The surface that this nanobody covers on muconolactone delta-isomerase from Nocardiaceae is largely helical, bordered by a loop and a short stretch of strand, and it mixes charged side chains with small and aliphatic ones.

The target sequence is: MKFLVTGTFVPEADHETHMDAERRRVRELKEQGVLEQAFRRADRTGAYLIVDAPSITDVEKAIATLPFVETGIMEADIEEIESLDFIWAS

The starting nanobody, of 118 residues, is: EVQLVESGGGLVQPGGSLRLSCTASGMPVLGRITGWYRQAPGNQRELAATIFIARRTEYADSVKGRFTISRDKNTVYLQMNSLKPEDTAVYYCHLARYISIYDYYDYWGQGTQVTVSS

Folding the sequences together gives this model.
Amino acid sequence: MKFLVTGTFVPEADHETHMDAERRRVRELKEQGVLEQAFRRADRTGAYLIVDAPSITDVEKAIATLPFVETGIMEADIEEIESLDFIWAS
Amino acid sequence: EVQLVESGGGLVQPGGSLRLSCTASGMPVLGRITGWYRQAPGNQRELAATIFIARRTEYADSVKGRFTISRDKNTVYLQMNSLKPEDTAVYYCHLARYISIYDYYDYWGQGTQVTVSS
């Protein structure tokens, strides 16, 4: 199943302190096949992640290990999504 | 060292309202799965409400439409409206911190008594 994770920094979040740890963990999730793609909002207020997981509970467990989430400076939302690639893939 | 401190319990008449708070120290509430369990005399502890890491919430059928769970960085709240005698219980704050996709730690508060009686 595929999920869209939307992360938004809480007010006055100190993302600089956690940035290196965040990037390391994001890389790990990508290598594990959990993270398909990641985007930063252009205004720098948050991020979007495309996650492949068996359930929304598994998405919750995966994002819990991201430093921004673990330290409480980023609030997350999760929405199940479906690919529309069938439109151009066949 | 993680501590959860509940407050806001008390005695209220049927139809009344109470707001429970649970303040976490040692780690934030935000980024954890948190919730409220309750235990009435002679019964097993049961889940009343959960708020997940994402802002998704789940409620026991017995409280849907009457209870609302919410949170900020360090505190999780339970707004209890239209209280009934059946809601009389000790309410426990619960926090689950995932350290991997398979492993987590549970933390529990000491409980706060809610009594709904004429």

Residues are numbered sequentially along each chain, not by an antibody scheme. All structures here are modelled, and every effect on binding is a prediction drawn from them rather than a measurement. Each step makes one or more replacements in the incumbent, the best design so far, and is judged against it.

In the first step, the R55->G variant is predicted to be a far weaker binder than the starting design. R55, in CDR2, forms a salt bridge with D77 on the target's strand, and with glycine there the nanobody cannot be placed reliably. Lost charge pairing or a more flexible loop could be responsible. The starting design remains the incumbent.

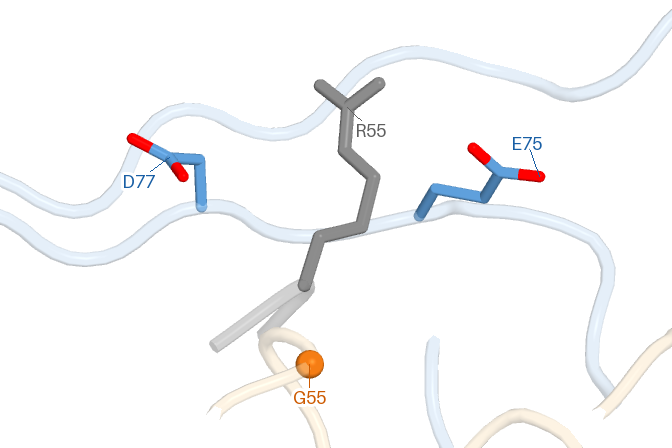
R55->G is shown beside target E75 and D77, with the old side chain in gray, the new residue in orange and the target's residues in blue. Here and below, any dashes link polar atoms that lie close in one sampled model; the description keeps to bonds found in a majority of the models.

If R55->Q is introduced instead, binding is expected to weaken. Glutamine is long and polar but cannot form the salt bridge to target D77, and the bound arrangement is again uncertain. The milder penalty suggests that both the charge and the presence of a side chain count in this design, which keeps R55.

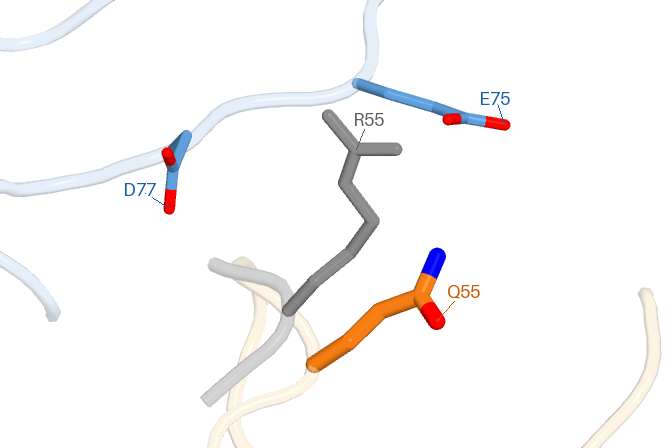
R55->Q is shown with target E75 and D77.

At the neighbouring CDR2 position, A54->S makes the nanobody bind better in the model. Alanine hydrogen-bonds through its backbone to target E60 and rests against D77 and I78. Serine keeps these contacts and adds a bond from its hydroxyl to E60, a plausible source of the gain. Nearby, binder I53 reaches target V69, and binder R56 gains a hydrogen bond to T57 and a salt bridge to E60, while the bridge from R55 to target D77 is lost. The variant becomes the incumbent.

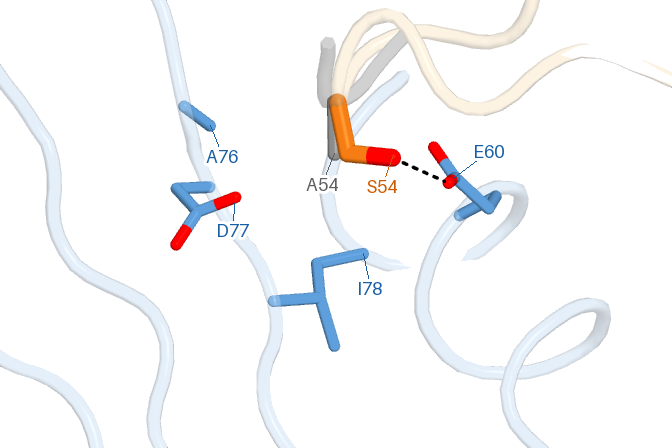
A54->S is shown with target E60, A76, D77 and I78.

S100->A, in CDR3, is predicted to be about neutral for binding. Serine and alanine alike only graze target T65, so the hydroxyl appears to contribute little. The incumbent keeps S100.

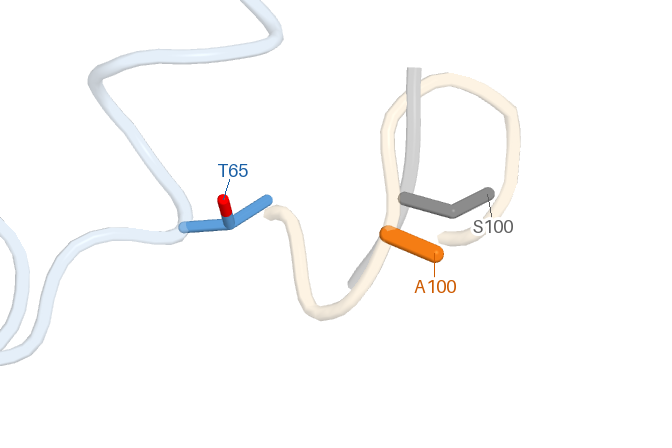
S100->A is shown beside target T65.

Modelled binding under S54->M is severely impaired. Methionine cannot reproduce the hydroxyl's bond to target E60, and its length probably exceeds the room beside D77 and I78. No dependable complex emerges, and serine stays.

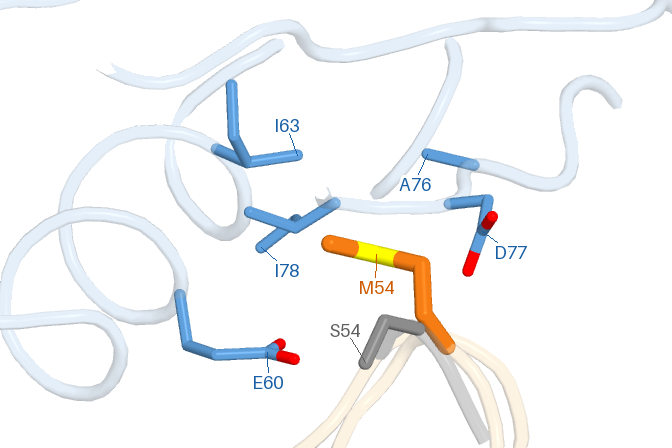
S54->M is shown with target E60, I63, A76, D77 and I78.

Following S54->L, the nanobody is expected to bind far more weakly. A branched hydrocarbon now takes the place of a hydroxyl that faces the carboxylate of target E60. Crowding and poor polar matching are both plausible, although the model is too uncertain to show either, and leucine is discarded.

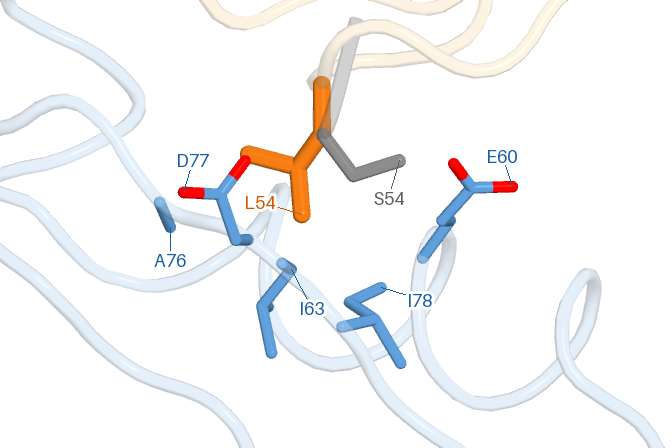
S54->L is shown among target E60, I63, A76, D77 and I78.

The S54->Q variant, set against the incumbent, is computed to be a much weaker binder. Glutamine can donate hydrogen bonds, yet no convincing arrangement replaces serine's contacts with target E60, D77 and I78. Taken with methionine and leucine, this points to a limit on size that polarity cannot overcome. S54 is retained.

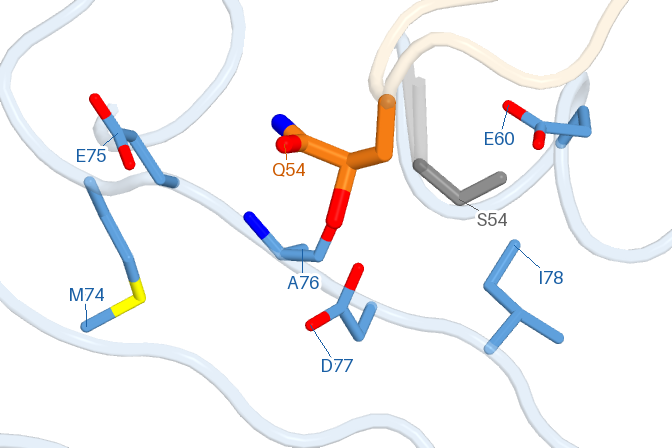
S54->Q is shown with target E60 and the stretch from M74 to I78.

If R32->H is introduced into CDR1, binding is predicted to improve. Arginine lies against target E70, forms a salt bridge with it and hydrogen-bonds to its backbone, whereas histidine keeps only the packing. The contacts therefore do not explain the gain. One possibility is that a compact residue costs less to immobilise and desolvate, particularly as binder R97 also pairs with E70. H32 is carried forward.

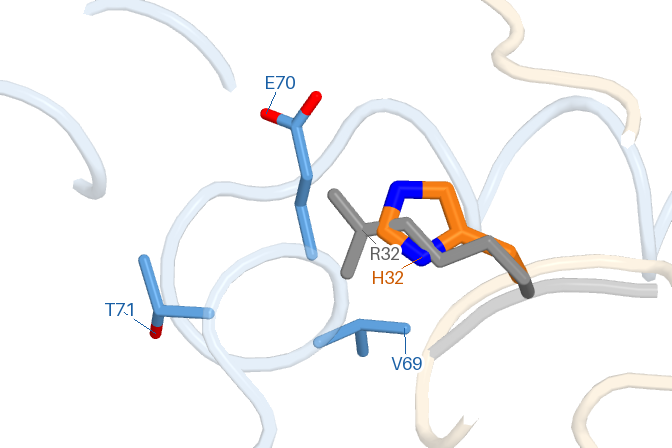
R32->H is shown with target V69, E70 and T71.

E58->S, in the nanobody's CDR2, makes it bind worse in the model. The glutamate only brushes target T57, and serine has no persistent partner, while binder Y98 gains contact with target A64. These small changes leave the loss unexplained, and E58 stays.

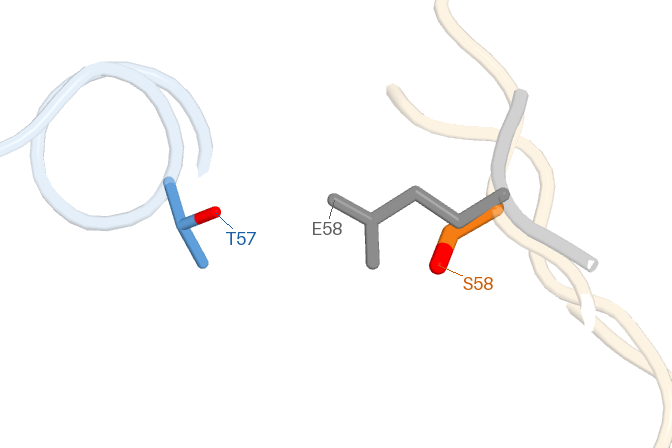
E58->S is shown beside target T57.

The reversion S54->A is predicted to be strongly detrimental relative to the incumbent. Alanine keeps the backbone bond to target E60 and the contact with I78, and it also touches D77, while binder Y98 again meets target A64. However, both the hydroxyl's bond to E60 and the salt bridge from binder R56 to E60 disappear. This mirrors the earlier gain and suggests that serine supports a polar network around that glutamate. S54 remains.

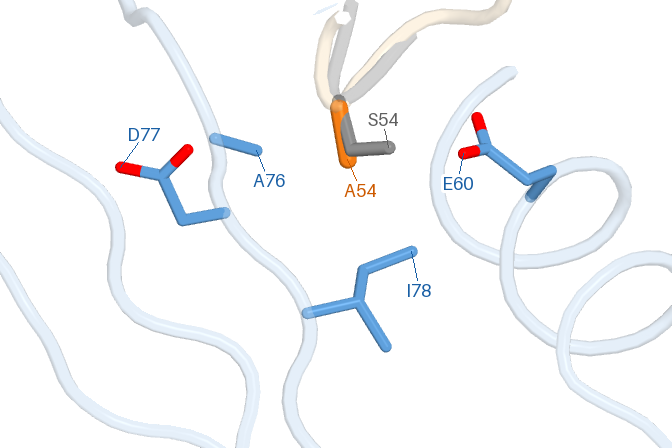
S54->A is shown with target E60, A76, D77 and I78.

Under Y98->K, in CDR3, computed binding is greatly impaired. Tyrosine lies against target K61, and an aromatic ring suits the long hydrocarbon stem of a lysine. The replacement removes the ring and presumably brings like charges together, though the variant has no reliable placement in which to check this. Y98 is kept.

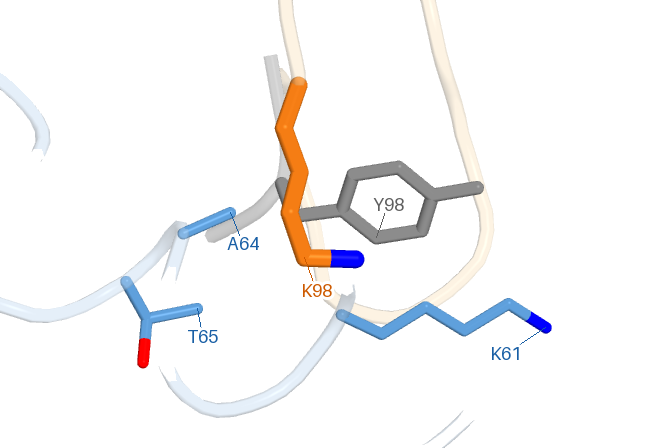
Y98->K is shown with target K61, A64 and T65.

Following L30->S, in CDR1, the nanobody is expected to bind more strongly. Leucine sits against target G72 and E75, whereas serine only skims G72. Binder Y98 gains contact with target A64, but that also happens in variants that fare worse, so it is unlikely to be the whole reason. A small polar residue may simply suit this acidic edge better than a hydrophobic one. S30 joins the incumbent.

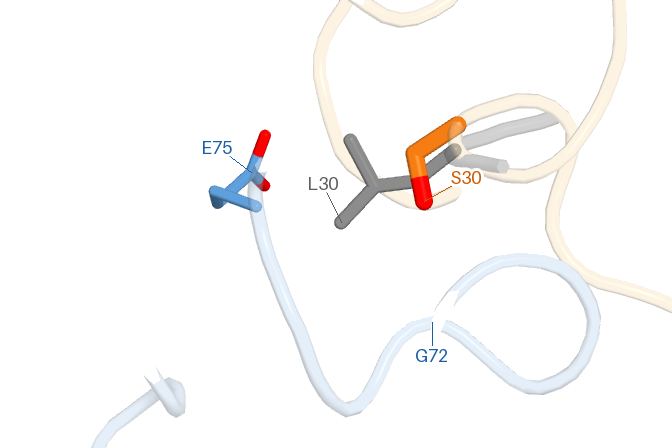
L30->S is shown with target G72 and E75.

The I33->L/R97->L/Y98->E/I101->L variant is predicted to be a far weaker binder than the incumbent. Before the change, I33 in CDR1 rests on target E60 and K61. In CDR3, R97 forms a salt bridge with target E70, Y98 covers K61 and A64, and I101 meets A62. Afterwards the model finds no trustworthy complex. Removing a positive charge and adding a negative one may suit this carboxylate-rich surface poorly, but no single replacement can be blamed, and none is kept.

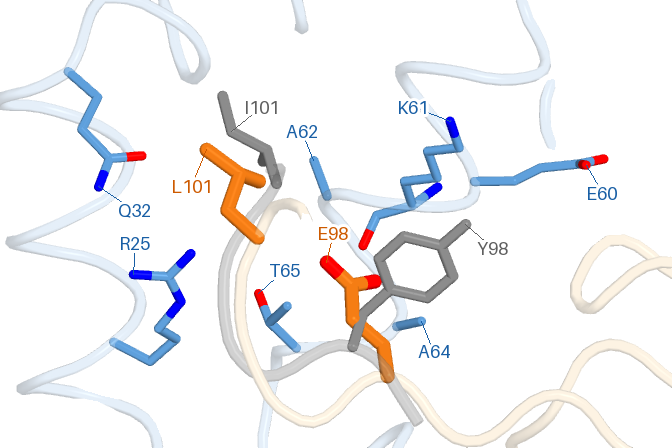
I101->L and Y98->E are shown with target residues including E60, K61, A62, A64 and T65.

If S30->F/R56->V/Y98->L/S100->E is introduced, binding is expected to weaken sharply. Valine cannot supply the bonds that R56, lying along target I56, makes to T57 and E60, and leucine takes away the ring over target K61 and A64. The other replacements alter light contacts, putting bulk near target G72 and a negative charge near R25 and T65. The resulting geometry is uncertain and the effects cannot be separated. The incumbent stands.

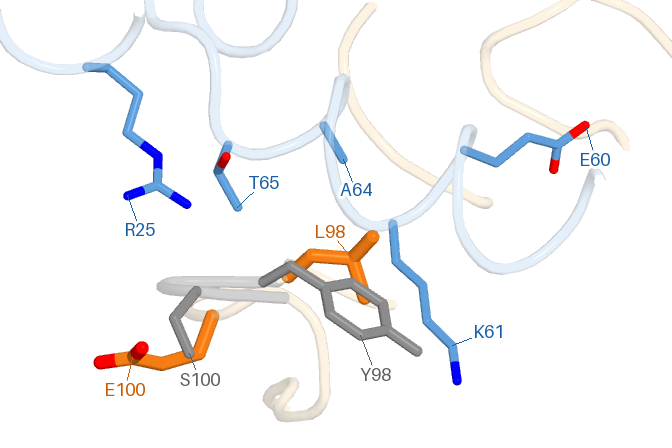
Y98->L and S100->E are shown with target R25, E60, K61, A64 and T65.

F52->I, in CDR2, makes the nanobody bind far worse by prediction. The phenyl ring lies against target E60, the residue that binder positions 53, 54 and 56 also engage. With isoleucine no well-defined complex forms in the model, perhaps because a branched side chain cannot stand in for a flat ring. F52 stays.

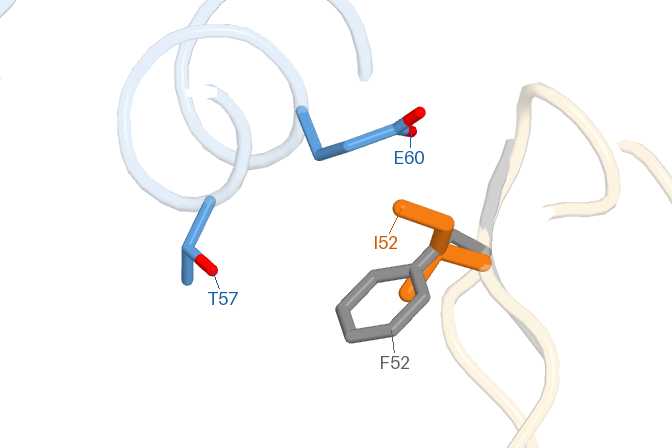
F52->I is shown with target T57 and E60.

F52->P is computed to be highly detrimental to binding. Proline still touches target E60, but the interface shifts. Binder R56 gains a salt bridge to target D77 and a hydrogen bond to the backbone of I78, framework K73 reaches target G72, and binder I33 loses target K61. The new contacts evidently do not compensate. Both replacements of F52 are consistent with a need for its ring, and proline may also distort the loop. Phenylalanine is retained.

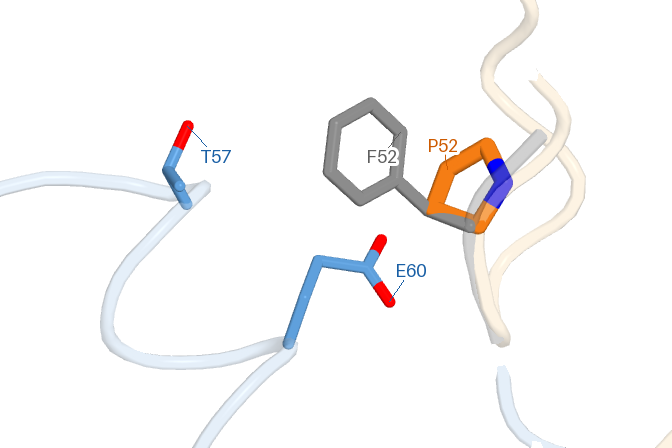
F52->P is shown beside target T57 and E60.

Predicted binding under P28->I/R55->G/S100->N/Y102->D is improved. In CDR1, I28 rests on target T71 as proline does. In CDR3, N100 hydrogen-bonds to target R25 and Q32, where serine only grazes R25 and T65, and position 102 has no lasting contact as either residue. Glycine at 55 gives up the arginine's salt bridge, which in the incumbent is to target E75. Elsewhere, binder F52 gains contact with target T57, and binder I101 with K61.

The asparagine's bonds are an attractive explanation, but the credit belongs to the set, which is carried forward whole. Notably, it includes the glycine that is so damaging alone in the starting design. Either its companions outweigh the cost, or the network formed around target E60 in the meantime makes R55 dispensable.

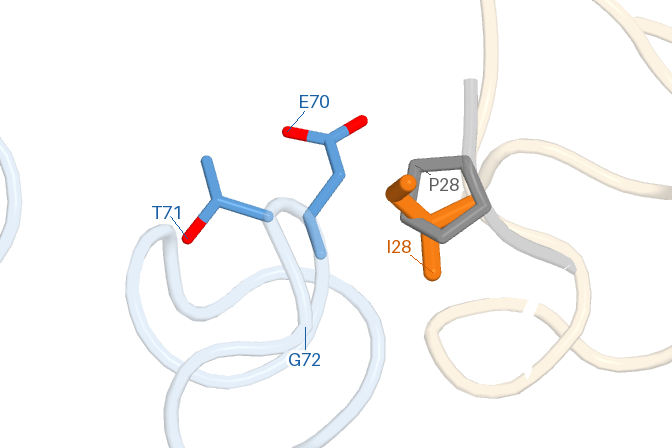
P28->I is shown with target E70, T71 and G72.

Following I101->L, the nanobody is expected to bind about as strongly as before. Isoleucine lies against target D58, K61 and A62, and leucine keeps K61 and A62, so the exact branching seems unimportant. This also suggests that leucine here is not the main fault in the earlier set that contains it, although the background differs. The incumbent keeps I101.

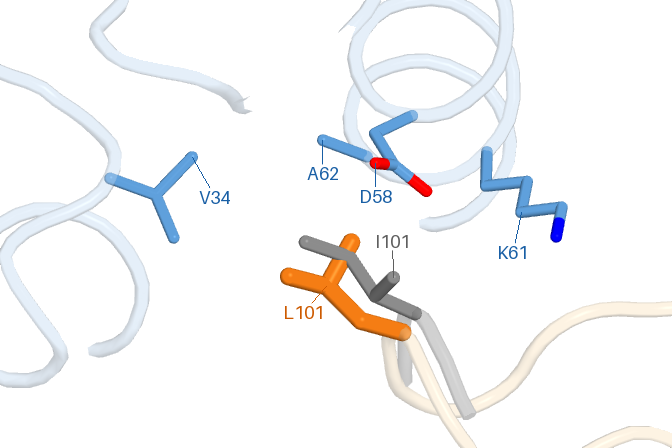
I101->L is shown with target V34, D58, K61 and A62.

The best design overall carries P28->I/L30->S/R32->H/A54->S/R55->G/S100->N/Y102->D. It is predicted to bind far better than the starting nanobody, and its interface is modelled with confidence.

Its sequence is: EVQLVESGGGLVQPGGSLRLSCTASGMIVSGHITGWYRQAPGNQRELAATIFISGRTEYADSVKGRFTISRDKNTVYLQMNSLKPEDTAVYYCHLARYINIDDYYDYWGQGTQVTVSS

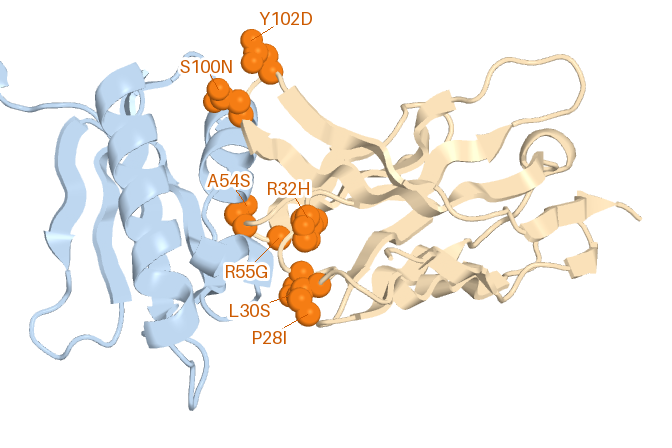
The whole final complex is shown with the target in pale blue, the binder in pale orange and the side chains that differ from the start as orange spheres.

The predictions favor a binder whose CDR2 is organised around target E60. That means an aromatic ring at 52, backbone hydrogen bonds from 53 and 54, a small hydroxyl-bearing side chain at 54, and an arginine at 56 that reaches both T57 and E60. The evidence is most direct for F52 and S54, since R56 is replaced only in combination. Along the same target helix, binder I33 and I53 supply aliphatic packing, Y98 covers K61 and A64, and position 101 accepts either isoleucine or leucine.

Toward the edges, the predictions prefer histidine to arginine at binder position 32, with R97 providing the salt bridge to target E70. They also prefer serine to leucine at binder position 30 and, for reasons the contacts do not reveal, glutamate to serine at 58. Asparagine at 100, facing target R25 and Q32, is supported as part of a set, as is the loss of R55. The changes to avoid are bulk or loss of the hydroxyl at 54, loss of the ring at 52, and lysine in place of the tyrosine that faces target K61.